# Nanobody substitutions against a Pirellula helix-turn-helix protein

The target was a helix-turn-helix domain protein from Pirellula sp. SH-Sr6A.

Target sequence: MPLQTKNDCFLTTAEAADYLGFAEDTVRRYVYRGLIEAQKLGKNLVVLRSECDRYMTEKRGPGRPKENP

Starting nanobody (both chains numbered sequentially): QVQLQESGGGLVMTGGSLRLSCAVSGRTDSLHRVAWFRQAPGKEREFVSGMILKYGVTYSADSVKDRFTISRDKTKNTVYLQMNSLKPEDTAVYYCAAPGPGNPGPLVDEDGYSYWGQGTQVTVSS

Predicted starting complex, target first:
């Protein structure tokens, strides 16, 4: 279950980057690659805060190797 | 550069409580997050709880979310892990961690953390 917040909101790509600890262009690249879902509001991309929370708290699918020896 | 020092571990009976501290020093002004991980003997290190410092947003692993609470004292640059209702399976070395340069990835993923404390032992006996 992703993090639950009382209020969801749309973040700009700059706000999402600040929230996630990313460079802004990384957010756009992740949206393009399908790693983070986004929506269009006019010509701008926006990302739900709940989607940022999902990314932060879910392990991504197969292909992430273990680091533990 | 960030330095982390854990404290507060020890021996406690099942059902007891401990509060761990993570003192953070160095370049802390832009630190994005702090997370607690733990490693029991013979097991992989696992995420316990983390905080996005600017927003105060927290997440704890399902196995501890009703018993452990992460918190922060901004004036002391210290992050705490309050551990209640402790069980023998909570026995582990607990580490606090902080990200290095670059994109840190998911909060729960240990690969995003470059700075680690030395660890503090928590032992929960029957």
């Amino acid at each position: 279950m992703p993090l639950q917040t009382k209020n969801d909101c749309f973040l700009t790509t700059a706000e999402a980057a600040d929230y996630l600890g990313f460079a802004e262009d990384t957010v756009r690249r992740y949206v393009y690659r399908g790693l983070i879902e986004a929506q269009k509001l006019g010509k701008n991309l926006v990302v739900l805060r709940s989607e940022c929370d999902r990314y932060m708290t879910e392990k991504r699918g197969p292909g992430r190797p273990k680091e533990n020896p | 550069q960030v330095q982390l020092q854990e404290s507060g571990g020890g021996l406690v009976m099942t059902g007891g409580s401990l509060r761990l501290s993570c003192a953070v020093s160095g370049r802390t002004d832009s630190l994005h997050r702090v997370a607690w991980f733990r490693q029991a003997p013979g097991k992989e290190r696992e995420f316990v709880s983390g905080m996005i410092l600017k927003y105060g947003v927290t997440y704890s692993a399902d196995s501890v979310k009703d018993r452990f609470t992460i918190s922060r004292d901004k004036t002391k640059n210290t992050v705490y892990l309050q551990m209640n209702s402790l069980k023998p399976e909570d026995t582990a070395v607990y580490y606090c961690a902080a990200p290095g340069p670059g994109n840190p990835g998911p909060l729960v993923d240990e690969d995003g953390y470059s700075y680690w404390g030395q660890g503090t032992q928590v032992t929960v006996s029957s």

All structures and changes in binding reported here were predicted, not measured.

## 1. Arg33Phe/Val57Phe/Leu107Val

Arg33 in CDR1 hydrogen-bonded to the target's Leu20 backbone and packed on its Met56. Val57 in CDR2 grazed target Tyr19, while Leu107 in CDR3 lay against target Met56 and shared a backbone hydrogen bond with it. The binder bearing these substitutions was predicted to badly underperform the parent sequence. No reliable pose emerged, and the cause could not be narrowed to one change.

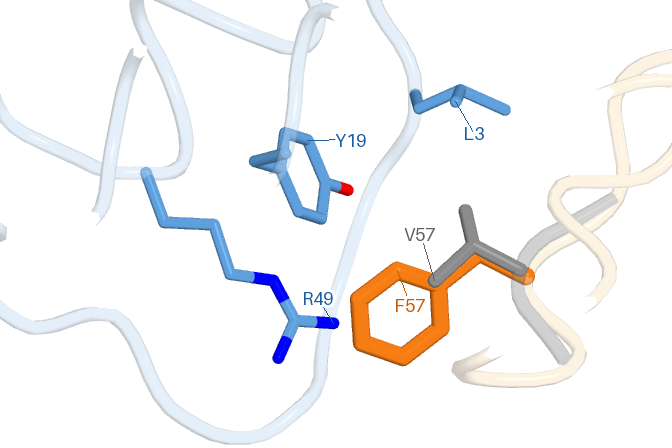
Val57Phe overlaid on the parent's pose near target Leu3, Tyr19 and Arg49, with the old side chain gray, the new one orange and target residues blue. Each close-up shows one of several predicted models, with close polar atoms joined by dashes; the discussion ignores those that don't recur across predictions.

## 2. His32Ile/Tyr55Ile/Tyr59Asp

His32 in CDR1 hydrogen-bonded to the target backbone at Asp18, Tyr19 and Gly21. In CDR2, Tyr55 hydrogen-bonded to target Asp18 and packed on Tyr19, and Tyr59 rested on target Thr57. Checked in silico, this variant looked like a major downgrade. Its placement was uncertain, though isoleucine side chains could not have supplied the original hydrogen bonds.

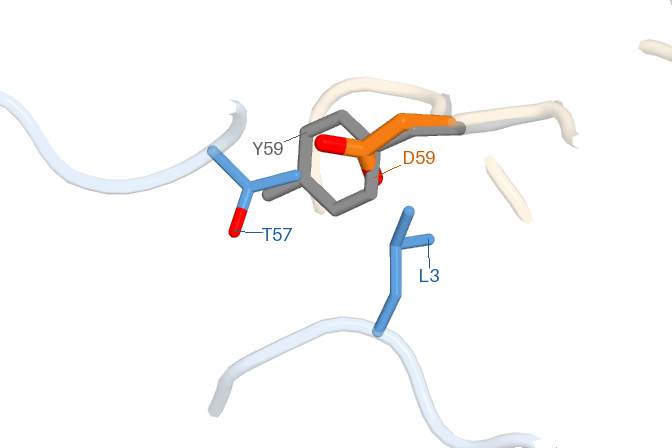
Tyr59Asp overlaid on the parent's pose near target Leu3 and Thr57.

## 3. Tyr55Trp/Asn103Val/Leu107Lys

Binder Tyr55 touched target Asp18 and Tyr19, and Leu107 touched target Met56. Asn103 in CDR3 packed on target Phe22 and hydrogen-bonded to Thr26 and the Ala23 backbone. Judged against the parent sequence, the trio conferred greatly diminished predicted binding, with no dependable pose. Removing a polar group at 103 or putting a charge beside methionine might each have hurt.

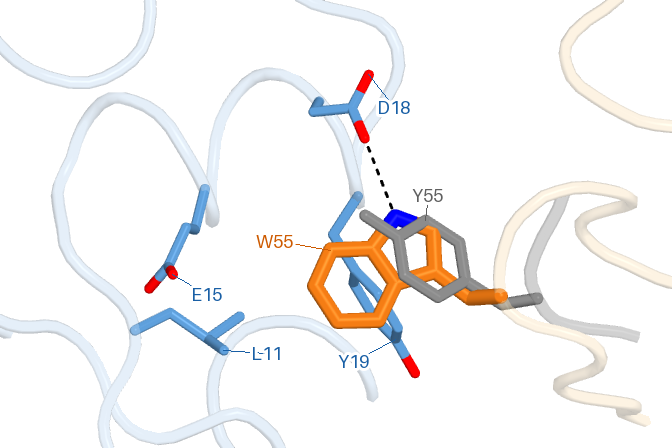
Tyr55Trp near target Leu11, Glu15, Asp18 and Tyr19.

## 4. Lys54Arg/Tyr59Asp

Lys54 in CDR2 formed a salt bridge with target Asp18, and Tyr59 packed on target Thr57. As a result of the pair, predicted affinity fell steeply, and the binder could not be placed reliably. Since arginine kept the positive charge, losing the aromatic ring seemed the likelier culprit.

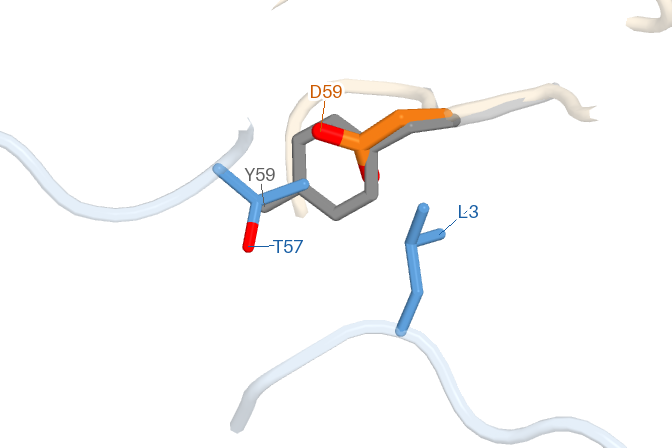
Tyr59Asp superimposed on the parent's pose beside target Leu3 and Thr57.

## 5. His32Arg

Binder His32 packed on target Leu20 and Gly21 while hydrogen-bonding to that stretch of backbone. For the binder carrying arginine there, modelled association was strongly disfavored relative to the parent sequence. Arg32 only brushed target Gly21, although binder Asp111 gained a salt bridge to target Lys66. In this background, the longer side chain apparently could not replace histidine's grip on the backbone.

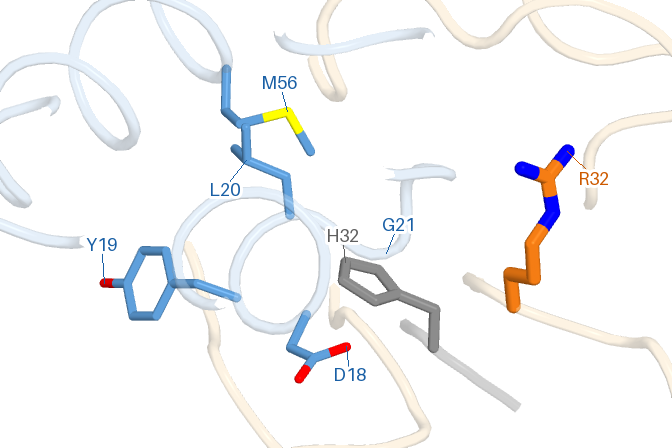
His32Arg near target Asp18, Tyr19, Leu20, Gly21 and Met56.

## 6. Tyr59Leu/Asn103Gln/Pro104Tyr

Binder Tyr59 touched target Thr57, while Asn103 and Pro104 in CDR3 covered the target's Gly21 to Ala23 loop and nearby Thr26. With these substitutions, predicted binding was far down on the parent sequence. No trustworthy pose showed whether the lost ring at 59 or the bulkier CDR3 mattered more.

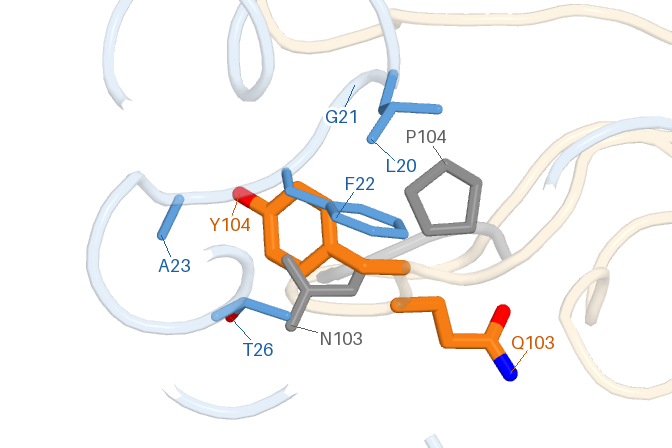
Pro104Tyr and Asn103Gln near target Leu20, Gly21, Phe22, Ala23 and Thr26.

## 7. Ile52Leu

Ile52 in CDR2 packed on target Tyr19 and Met56. The binder bearing leucine was predicted to outperform the parent sequence, and it became the new parent. Leu52 touched the same residues, and binder Lys54 lost its packing on target Asp18, so the contacts did not explain the gain. Moving the side chain's branch point outward may have eased the hydrophobic fit.

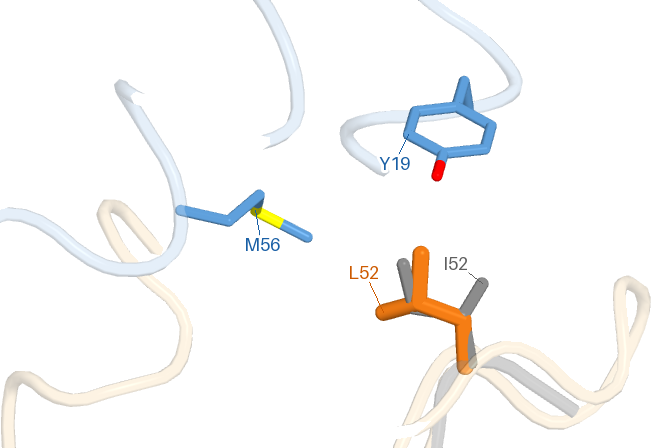
Ile52Leu near target Tyr19 and Met56.

## 8. Gly105Pro

Gly105 in CDR3 lightly touched target Phe22, Tyr55 and Met56. Checked in silico, proline looked like a downgrade. It grazed only target Tyr55, and the binder lost the Arg33 hydrogen bond to target Leu20, Leu52's packing on Met56 and Pro104's on Gly21. Proline's restricted backbone probably shifted the loop and disturbed its neighbors.

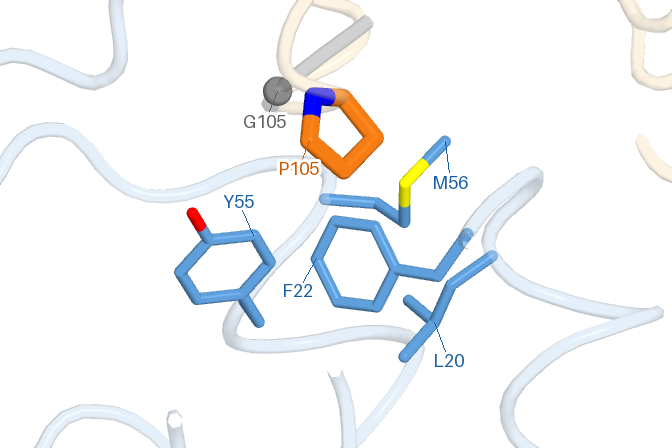
Gly105Pro near target Leu20, Phe22, Tyr55 and Met56.

## 9. Arg33Lys/Pro106Trp/Asp109Trp

Binder Arg33 hydrogen-bonded to the target's Leu20 backbone. In CDR3, Pro106 packed on target Tyr55 and Met56, and Asp109 skimmed target Arg60. Judged against the parent sequence, this set conferred much weaker predicted binding.

Trp106 reached target Tyr55 and Arg60, and Trp109 reached target Glu58 and Lys59. However, Lys33 made no lasting contact, and binder His32 and Asn103 lost hydrogen bonds to target Gly21, Ala23 and Thr26. The new peripheral contacts apparently could not make up for these.

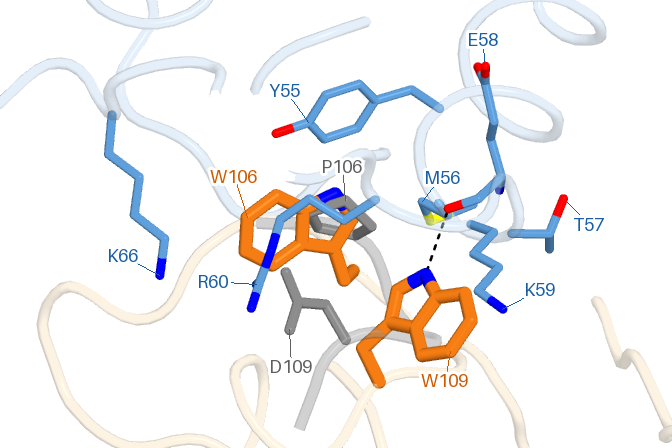
Pro106Trp and Asp109Trp near target Tyr55 through Arg60 and Lys66.

## 10. Val57Thr/Leu107Ile

Binder Val57 grazed target Tyr19, and Leu107 held target Met56 through packing and a backbone hydrogen bond. As a result of the pair, computed affinity increased, and both were carried forward.

Binder Thr57 packed on and hydrogen-bonded to target Tyr19, Ile107 kept leucine's contacts, and binder Tyr59 gained packing on target Met56. Either the added hydroxyl or isoleucine's preference for an extended backbone could have helped.

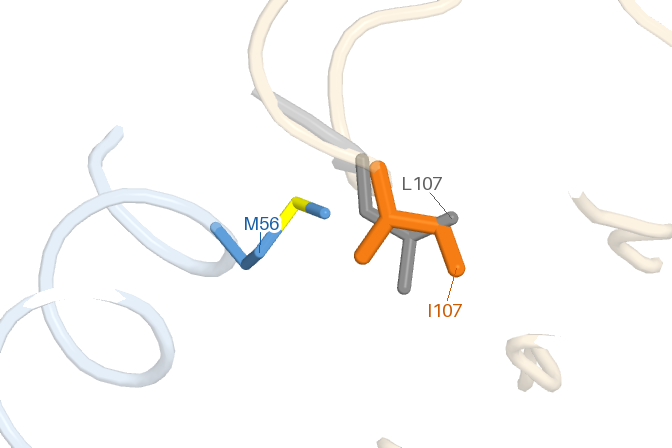
Leu107Ile beside target Met56.

## 11. Pro104Asp/Ser114Thr

Binder Pro104 packed on target Phe22, while Ser114 in CDR3 had no persistent target contact. For the binder carrying this pair, predicted association was on par with the parent sequence, which was retained.

Asp104 packed on target Phe22 and Thr26, hydrogen-bonded to Thr26, and bonded through its backbone to target Tyr30 and Tyr55. Thr114 stayed clear. Meanwhile, binder His32 lost its bond to target Asp18, and Arg33 let go of target Leu20 and Met56. The CDR1 losses seemed to cancel the CDR3 gains.

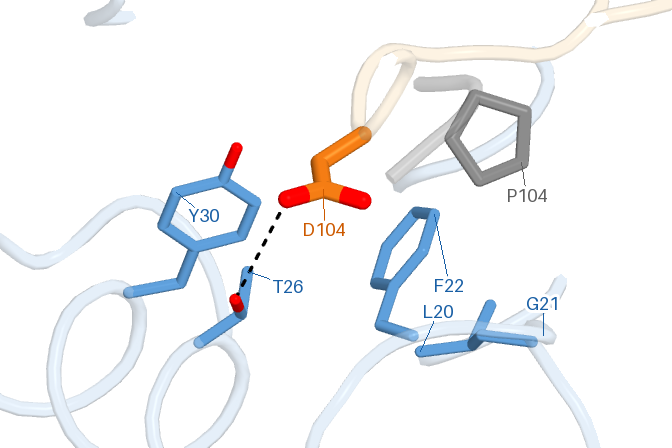
Pro104Asp near target Leu20, Gly21, Phe22, Thr26 and Tyr30.

## 12. Tyr59Gly

Binder Tyr59 now hydrogen-bonded to target Asp53 and packed on Asp53, Met56 and Thr57. With glycine there, modelled binding dropped far below the parent sequence, and no reliable pose remained. This lone substitution suggested that tyrosine anchored the binder on that helix, consistent with the earlier variants carrying aspartate or leucine here.

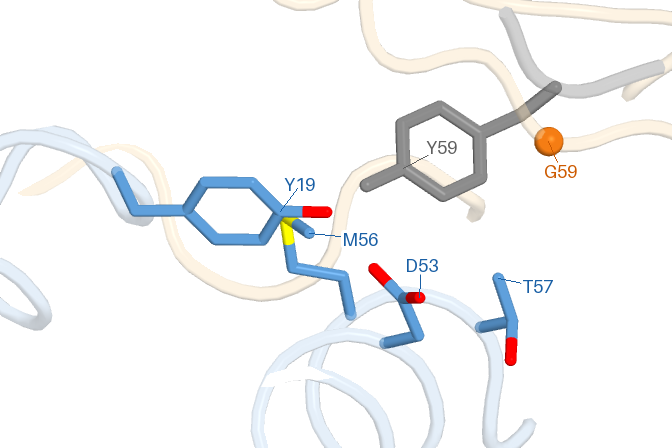
Tyr59Gly near target Tyr19, Asp53, Met56 and Thr57.

## 13. His32Asp/Leu52Trp/Pro106Trp

Binder His32 bonded to the target backbone around Gly21, Leu52 packed on target Tyr19 and Met56, and Pro106 lay on target Tyr55 and Met56. The binder bearing all three substitutions was predicted to fall well short of the parent sequence. Its pose was unresolved. Aspartate near backbone carbonyls and tryptophans crowding target Met56 were both plausible causes.

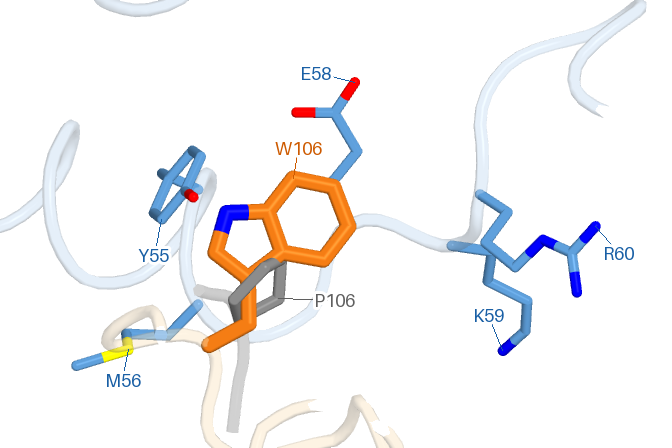
Pro106Trp overlaid on the parent's pose near target Tyr55, Met56, Glu58, Lys59 and Arg60.

## 14. His32Arg/Pro104Asp/Ser114Thr

Binder His32 gripped the target backbone at Asp18, Tyr19 and Gly21, Pro104 touched target Phe22, and Ser114 had no stable contact. Checked in silico, the combination looked like an upgrade, and it became the parent sequence.

Arg32 packed on target Gly21 and hydrogen-bonded to its backbone. Asp104 packed on target Phe22 and Thr26 and hydrogen-bonded to Ala23, Thr26 and Tyr30, while Thr114 remained uninvolved. Binder Leu52 moved from target Tyr19 to Leu20, and Arg33 lost its contacts.

Only His32Arg separated this from variant 11, so a substitution that had hurt in the starting sequence helped here. Perhaps Asp104 favored a seating that suited arginine better than histidine.

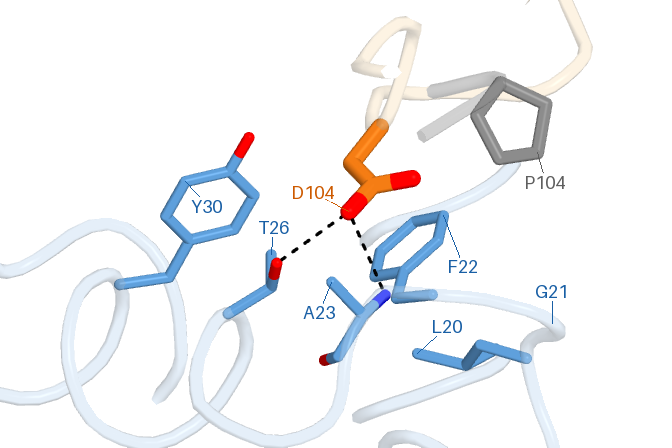
Pro104Asp near target Leu20, Gly21, Phe22, Ala23, Thr26 and Tyr30.

## 15. Asp104Pro

Binder Asp104 hydrogen-bonded to target Thr26 and the Ala23 backbone, and through its own backbone to target Tyr30. Judged against the parent sequence, restoring proline conferred sharply diminished predicted binding.

Pro104 kept only the packing on target Phe22. Binder Asn103 also touched Phe22, and Leu52 swung back from target Leu20 to Tyr19. Proline had neither a carboxylate nor a backbone NH, which probably explained the lost bonds. Together with variant 5, this suggested that Arg32 depended on Asp104.

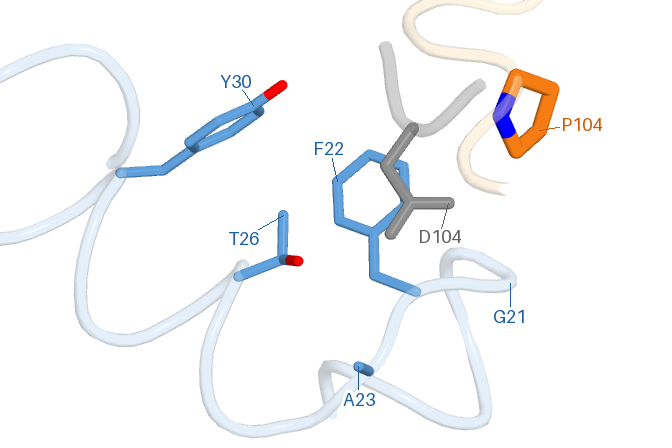
Asp104Pro near target Gly21, Phe22, Ala23, Thr26 and Tyr30.

## 16. Thr57Val

Binder Thr57 packed on target Tyr19, by now without a hydrogen bond. After the swap to valine, predicted affinity held, and the parent kept threonine. Val57 packed the same way, so the hydroxyl appeared dispensable here. That hinted that Leu107Ile had driven the gain in variant 10, though the background had since changed.

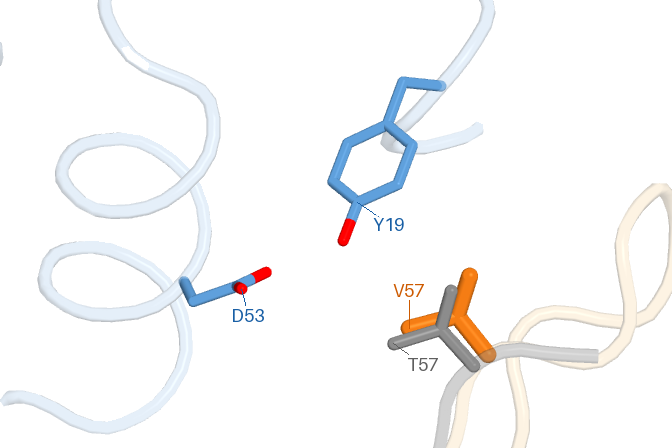
Thr57Val near target Tyr19 and Asp53.

## 17. Leu52Phe/Tyr59Met/Gly105Ser

Binder Leu52 packed on target Leu20, Tyr59 engaged target Asp53, Met56 and Thr57, and Gly105 brushed target Phe22, Tyr30, Tyr55 and Met56. For the binder carrying this set, computed association was heavily disfavored relative to the parent sequence, and no credible pose emerged. Losing Tyr59 might have been enough, though added bulk at 52 or 105 could have contributed.

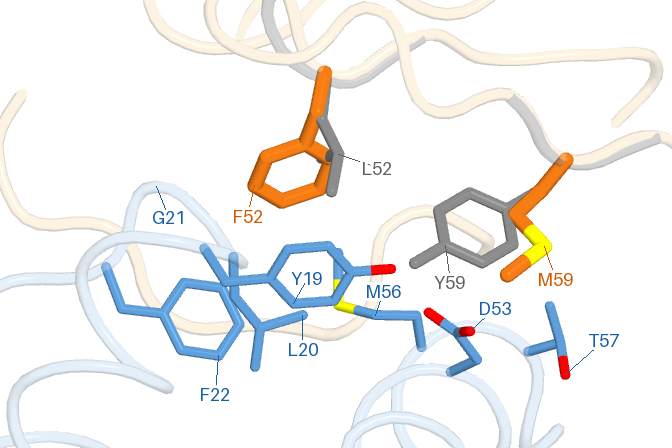
Tyr59Met and Leu52Phe overlaid on the parent's pose near target Tyr19 through Phe22, Asp53, Met56 and Thr57.

## What the predictions favored

The best design was variant 14, carrying His32Arg/Ile52Leu/Val57Thr/Pro104Asp/Leu107Ile/Ser114Thr. It had a confidently modelled interface and was predicted to bind far better than the starting nanobody.

Final sequence: QVQLQESGGGLVMTGGSLRLSCAVSGRTDSLRRVAWFRQAPGKEREFVSGMLLKYGTTYSADSVKDRFTISRDKTKNTVYLQMNSLKPEDTAVYYCAAPGPGNDGPIVDEDGYTYWGQGTQVTVSS

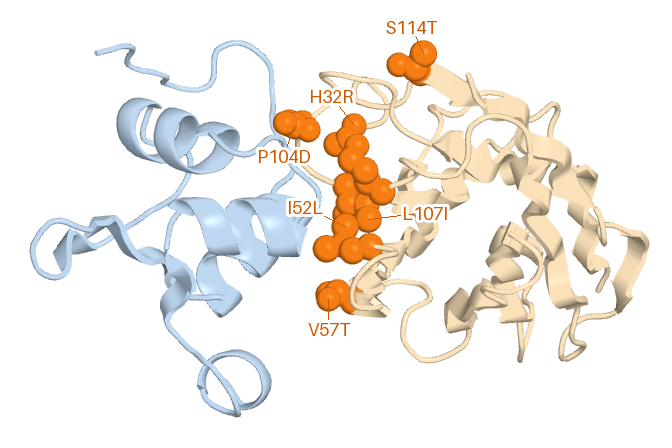
The final complex, with the target pale blue, the binder pale orange and side chains that differ from the start as orange spheres.

The predictions favored tyrosine at binder position 59, against target Asp53, Met56 and Thr57. They also favored aspartate at 104, hydrogen-bonding around target Ala23, Thr26 and Tyr30, paired with arginine at 32 against target Gly21. Without that aspartate, histidine suited position 32 better.

Medium aliphatic side chains served the hydrophobic contacts, with binder Leu52 on target Leu20 and Ile107 on target Met56, flanked by the binder's Pro106 and Val108. Binder Lys54 and Tyr55 supplied a salt bridge and a hydrogen bond to target Asp18, though neither was tested alone. Position 57 accepted threonine or valine, and Thr114 had no demonstrated role.

The predictions argued against replacing binder Tyr59, putting proline at 105, or pairing Arg32 with Pro104. Every variant that introduced a large aromatic residue also fared much worse, but always alongside other substitutions, so that warning was less certain.